# A minibinder on the helical face of a hemerythrin-like protein

The surface this binder covers is a patch of helices and adjoining loops on a hemerythrin-like domain-containing protein from Neisseriaceae. The binder has 88 residues and meets it mainly through two helices. The structures and outcomes here are computed, not measured, so read every effect on binding as a prediction.

Target sequence: MKPLKRHPTLVPLSQEHHHTLALCTRILREPNANHQTDITAHFIDLEKHFLKEETLFAPLWDKLPDATLRQRFEHEHATLRQLFREAQFDDAQWNQTFATLLRDHARFEERELFEALAKYALPPIQAA

Starting binder: MTEEEALEAIERFRDEIFEAEDRVIALAAKGEASGEFIKELYEIVERLYKILSAPLAFYYGQSENVSEEEFEAFDRELEKIERLLDAQ

Co-folded model of the target and the binder:
Amino acid sequence: MKPLKRHPTLVPLSQEHHHTLALCTRILREPNANHQTDITAHFIDLEKHFLKEETLFAPLWDKLPDATLRQRFEHEHATLRQLFREAQFDDAQWNQTFATLLRDHARFEERELFEALAKYALPPIQAA
Amino acid sequence: MTEEEALEAIERFRDEIFEAEDRVIALAAKGEASGEFIKELYEIVERLYKILSAPLAFYYGQSENVSEEEFEAFDRELEKIERLLDAQ
């Protein structure tokens, strides 16, 4: 087994982020287009993704020295859920707001949150 | 290419996509470039994400194979978008 840079517990979530980021790029390339089919299909998987993260991280938050990570995580999940509930698939501003926040959220988790979880909250990776 | 070289390249490629995308975002926010040019830049970013899919599967231990062709394709698209952005 070759070593992994991403903590094994987080790997499936990082793979899901890659697909999310690709979708966000497609939306931002054509913000005036209607992306309803792609967004609706993706959001089914995204809601499952959010629930996995919320469940997994719930016992871990108190181990992080930076409480703002939890605050941002919870706020952005709530905002993304609200944006989808109020979706306006024909509105370029809605498309830009949704895709921008979703992209920035996925990048926040990859760059900041997952690194902090691996460093402070998740068990050390053992060599195989 | 060695396994260690492949892993290091994939890690760099992910950072390179994020940096290139940040530059496209900043350029679009200025409002000075044409919409058609911004669309072209985002099209390249989308291709970078697609090309990196299989190398990332290898990086995360979900695939045993790595292809130099994919690394070369990534480098070509990255060089293209960097040249377009640098000309701004």

Each step makes substitutions in the best design so far, and they carry forward only if the modelled interface improves.

## The Arg29 edge and the Arg107 patch

Step 1 combines K39Y and V45S, and the modelled interface deteriorates sharply. On binder helix 2, Lys39 lies against the target's Arg29 and forms a salt bridge with its Glu30, while Val45 rests on the target's Thr25. Tyrosine removes the charge and serine offers less nonpolar surface. Either could matter, but the variant has no reliable placement to inspect.

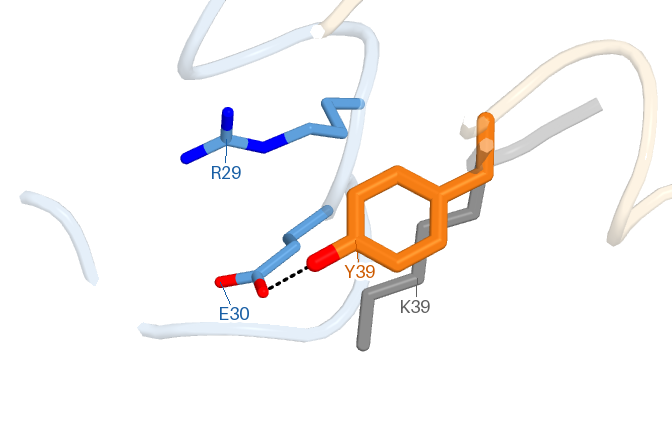
K39Y beside target Arg29 and Glu30, with the old side chain gray, the new one orange and target residues blue. Throughout, dashed lines are the polar contacts of just the one model drawn; the description keeps to bonds found in a majority of the models.

With D22P and I25T in step 2, the modelled interface again deteriorates greatly. On binder helix 1, Asp22 pairs with the target's Arg107, and Ile25 leans on its Arg103. Proline cannot keep that salt bridge and tends to disrupt helices, making it a plausible cause, although no dependable arrangement emerges to confirm this.

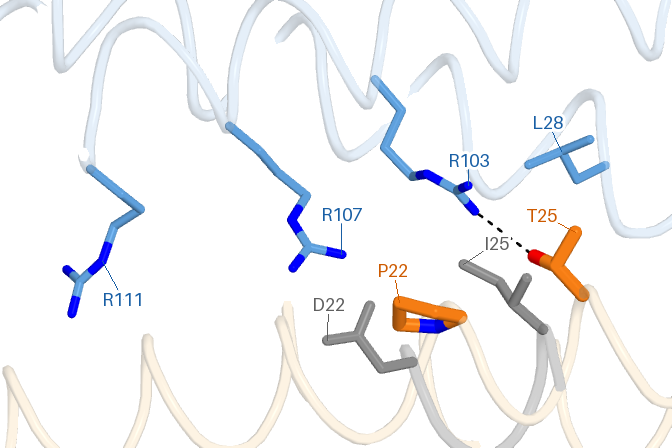
I25T and D22P near target Leu28, Arg103, Arg107 and Arg111.

Step 3, K39N with F58W, brings a large deterioration and leaves the binder's position uncertain. Asparagine gives up the salt bridge to the target's Glu30. Tryptophan puts a bigger ring where the binder's Phe58 touches the target's Lys2 and shares a backbone hydrogen bond with it. The two effects cannot be separated.

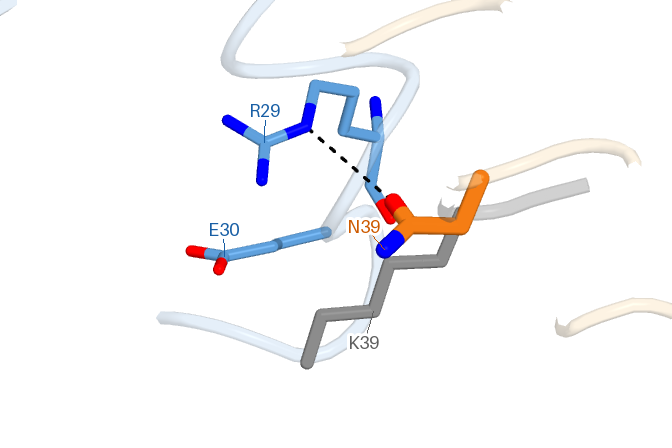
K39N next to target Arg29 and Glu30.

E11K and F18D follow in step 4, and the modelled interface deteriorates severely, with no trustworthy placement. The binder's Glu11 pairs with the target's Lys5, so lysine would turn attraction into repulsion. Aspartate removes the ring of binder Phe18, which covers the target's Leu21, Arg107 and Arg111. This pair alone cannot assign the blame.

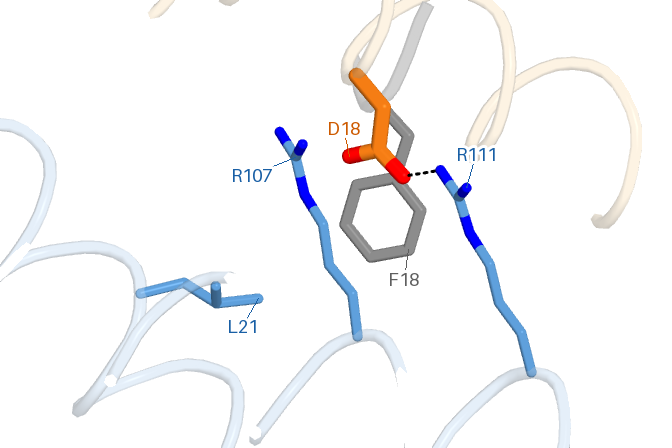
F18D among target Leu21, Arg107 and Arg111.

In step 5, R14Q and Y42I make the modelled interface much worse. The binder's Arg14 sits near the target's like-charged Arg6 but forms a salt bridge with its Glu110, and binder Tyr42 spreads over the target's Leu28 and Arg29. Losing the charge or the broad ring may explain why the variant finds no convincing position. The starting binder remains the best design so far.

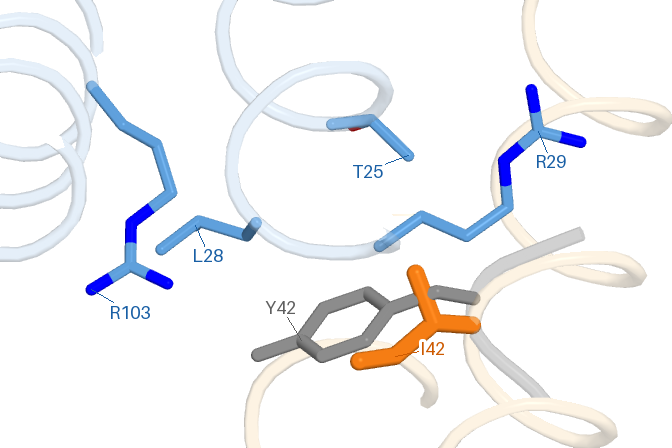
Y42I with target Thr25, Leu28, Arg29 and Arg103.

## The surface around His18

Step 6 introduces I25S and Y49G, and the modelled interface improves. The binder's Ser25 hydrogen-bonds to the target's Arg103, where isoleucine only rested against it. Binder Gly49 keeps a backbone hydrogen bond to the target's His18 but gives up tyrosine's packing against His18, Leu21 and Ala22.

Elsewhere, binder Glu4 gains a salt bridge to target Lys5, and binder Glu46 loses its bridge to target Arg26 while gaining contact with Thr25. A polar partner for Arg103 may outweigh the missing ring, though neither substitution is tested alone. Both carry forward.

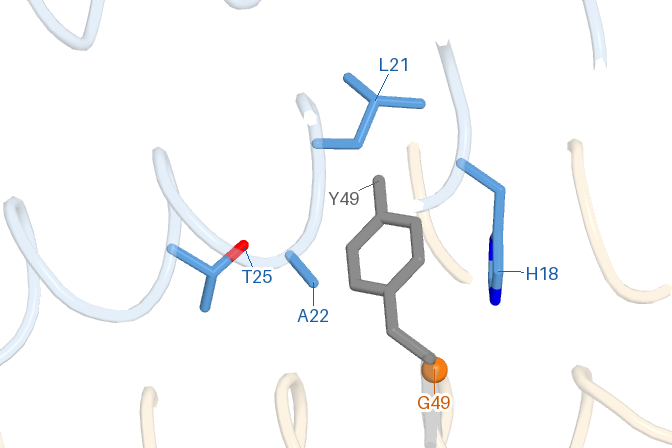
Y49G facing target His18, Leu21, Ala22 and Thr25.

G49Y and S53G, in step 7, improve the modelled interface further. The binder's restored Tyr49 keeps the backbone hydrogen bond and covers the target's His18, Leu21, Ala22 and Thr25. Binder Gly53 only grazes His18, to which serine had hydrogen-bonded, and the Glu4 salt bridge disappears. The recovered packing probably outweighs these losses, and glycine might leave the ring more room. The best design so far now differs from the start by I25S and S53G.

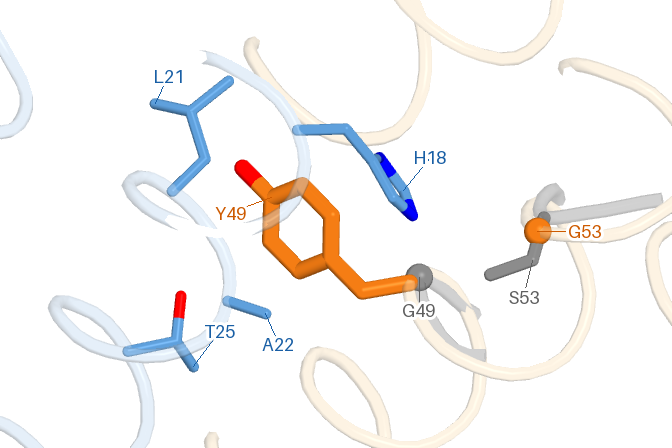
G49Y and S53G opposite target His18, Leu21, Ala22 and Thr25.

Step 8 tries E4D with Y49N, and the modelled interface deteriorates. Binder position 4 scarcely reaches the target with either side chain. Asn49, however, only brushes the target's His18 and Thr25, and binder Glu46 loses contact with target Arg26. Lost aromatic packing is the likelier cause, although step 6 shows that a design can manage without this ring. Neither substitution is kept.

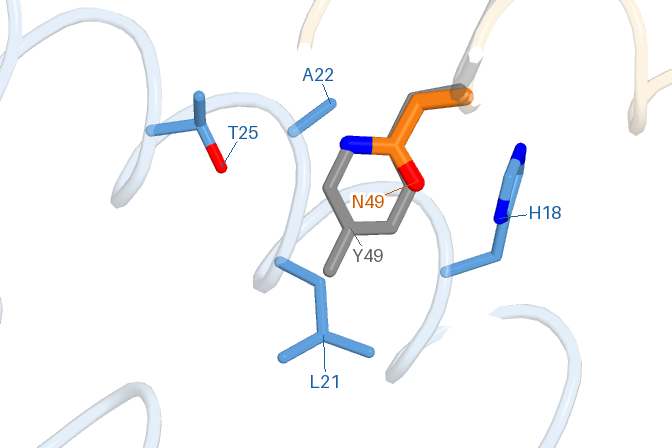
Y49N beside target His18, Leu21, Ala22 and Thr25.

## The charged patches flanking Thr25

Step 9 pairs F18D with S63D, and the modelled interface improves. The binder's Asp18 gives up contact with the target's Leu21 but forms salt bridges with its Arg107 and Arg111, a natural role for a carboxylate between positive side chains. Binder loop position 63 has no consistent contact before or after, so Asp18 is the more plausible contributor, though it is not isolated. This also casts suspicion on E11K in step 4. Both F18D and S63D carry forward.

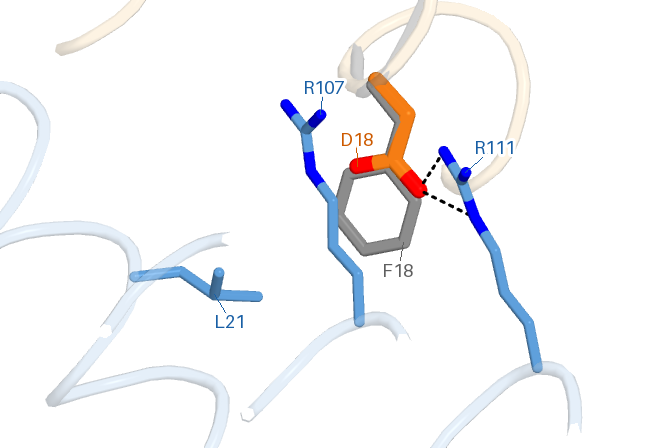
F18D with target Leu21, Arg107 and Arg111.

After R14M and D18L in step 10, the modelled interface deteriorates drastically, and the binder cannot be placed with confidence. These nonpolar side chains cannot replace the salt bridges from binder Arg14 to target Glu110 or from binder Asp18 to target Arg107 and Arg111. Since nonpolar phenylalanine was workable at position 18, losing Arg14 may be a substantial part of the cost.

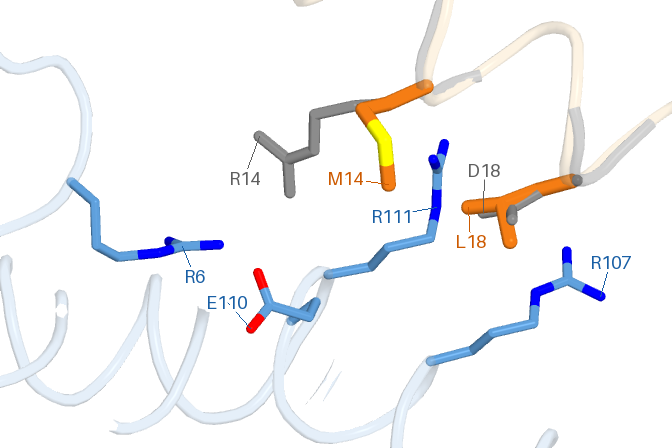
D18L and R14M near target Arg6, Arg107, Glu110 and Arg111.

Step 11 makes E11R and E46K, and the deterioration is again large. The binder's Glu11 pairs with the target's Lys5, while its Glu46 lies along target Thr25 and Arg26 and pairs with Arg29. Both substitutions would set positive charge against positive charge. Repulsion is a reasonable inference, though no reliable new structure shows it.

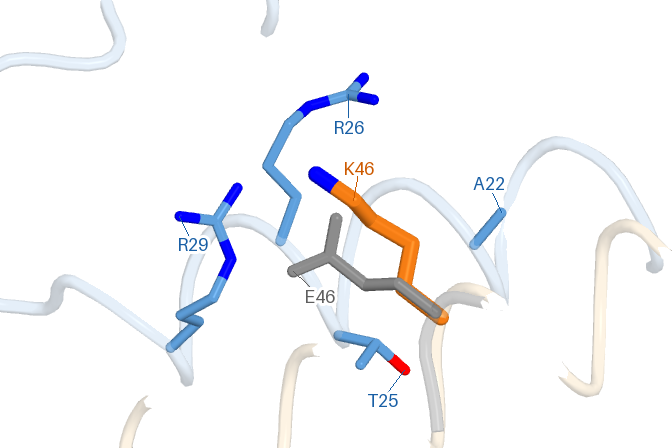
E46K, with the variant laid onto the earlier design's pose, near target Ala22, Thr25, Arg26 and Arg29.

Y42I and Y59F, in step 12, cause the modelled interface to deteriorate steeply, leaving the docking unresolved. The binder's Tyr42 now covers the target's Thr25, Leu28 and Arg29, and Tyr59 rests on its Lys5. Phenylalanine keeps a ring, whereas isoleucine is shorter and branched. Y42I also featured in step 5, which suggests, without proving, that it is the costly change.

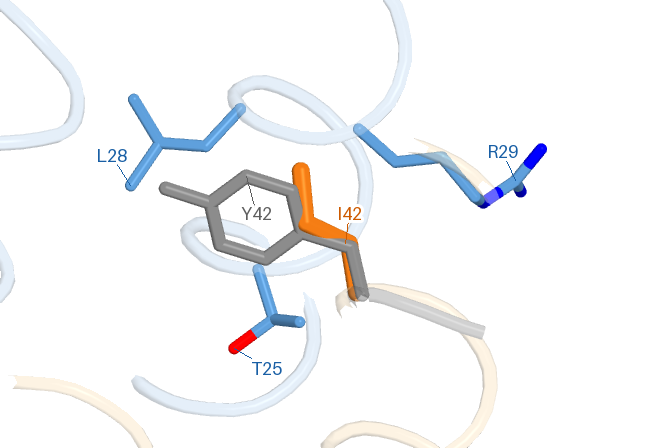
Y42I, with the variant overlaid on the earlier design's pose, beside target Thr25, Leu28 and Arg29.

Under E11Q and D18Q in step 13, the modelled interface deteriorates. The binder's Gln11 loses the salt bridge to target Lys5 and only skims Pro3 and Leu4. Binder Gln18 still touches target Arg107 and hydrogen-bonds to Arg111, but forms no salt bridges. Polarity alone seems a poor replacement for negative charge at one or both sites. The step 9 design stays in place.

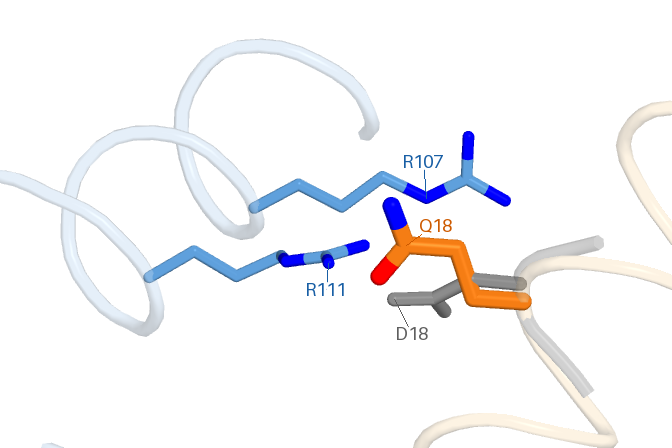
D18Q next to target Arg107 and Arg111.

## The rim and the surface around Gln15

Step 14 combines E43A and Q62Y, and the modelled interface deteriorates. The binder's Ala43 still meets the target's Arg29, and its loop residue Tyr62 settles against target Val11 and Gln15, which glutamine hardly reached. Binder Glu46 stops packing against Arg29, while binder Lys39 no longer sits close to that like charge. These mixed changes do not clearly explain the result, and both substitutions are dropped.

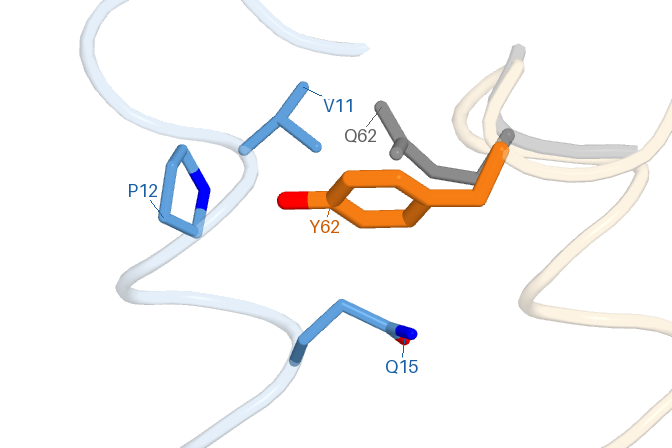
Q62Y alongside target Val11, Pro12 and Gln15.

E3Y and K39H, in step 15, leave the modelled interface essentially unchanged. The binder's Tyr3 rests on the target's Lys2, as glutamate did. Binder His39 hydrogen-bonds to target Arg29 and Glu30, giving up the Glu30 salt bridge but also the like-charge encounter with Arg29. Those effects may balance out. Neither substitution carries forward.

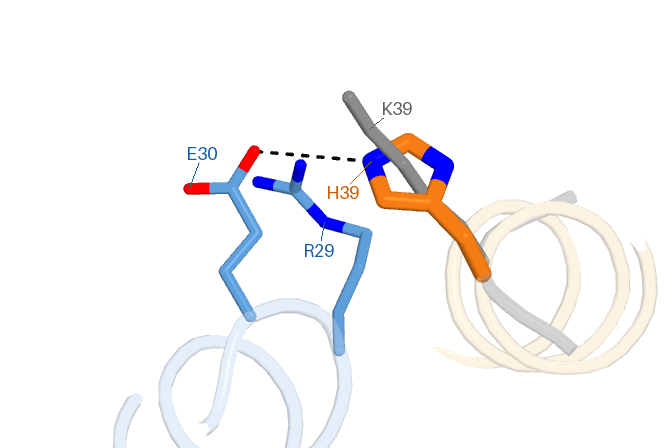
K39H facing target Arg29 and Glu30.

Step 16 introduces D18L and Y60E, and the modelled interface deteriorates sharply. The binder's Leu18 touches target Leu21 and Arg107 but loses aspartate's salt bridges. Binder Tyr60 had covered the target's Arg6, Val11, Ser14 and Gln15, whereas Glu60 makes only glancing contact with Gln15 and His19. The binder shifts, and its Tyr59 leaves target Lys5. New contacts from binder Arg14 to the backbone of target Ser14, and from binder Leu56 to target Gln15, apparently do not compensate.

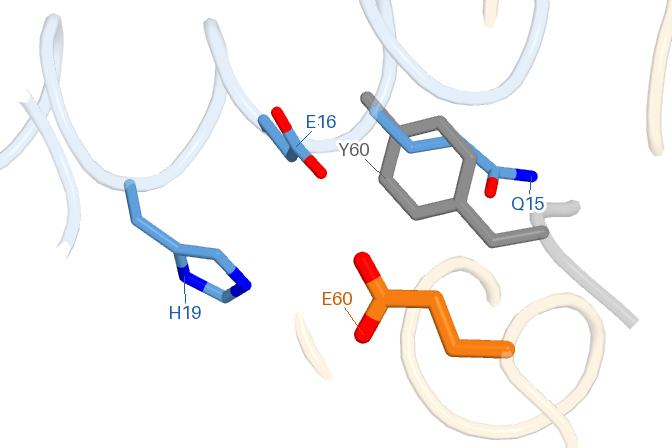
Y60E, with the old binder laid onto the new pose, near target Gln15, Glu16 and His19.

## The whole interface

The best design overall comes from step 9. It carries F18D, I25S, S53G and S63D, and its confidently modelled interface is far better than the starting one.

Final binder: MTEEEALEAIERFRDEIDEAEDRVSALAAKGEASGEFIKELYEIVERLYKILGAPLAFYYGQDENVSEEEFEAFDRELEKIERLLDAQ

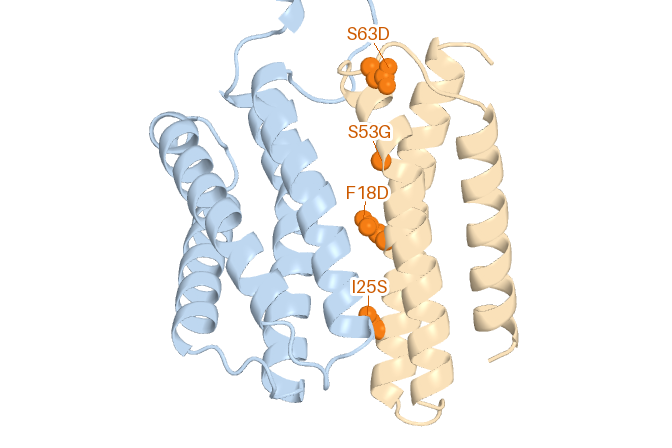
The final complex, with the target pale blue, the binder pale orange and side chains that differ from the start as orange spheres.

Along binder helix 1, the predictions favor complementary charge. That means acids at positions 18, 21 and 22 facing the target's Arg103, Arg107 and Arg111, and a small hydrogen-bonding residue at position 25. They also favor keeping binder Glu11 opposite target Lys5 and binder Arg14 opposite target Glu110.

Along helix 2, they favor broad aromatic side chains: Tyr42 over target Leu28 and Arg29, Tyr49 over target His18 and Leu21, and Tyr60 over target Val11 and Gln15. An acid at binder position 46 suits the target's Arg29, glycine is accommodated at 53, and position 39 appears to accept lysine or histidine.

The predictions argue against reversing or neutralizing the paired charges, putting proline in helix 1, and trading the tyrosines at 42 or 60 for smaller side chains. Because substitutions always come in pairs here, each single-position preference remains an inference.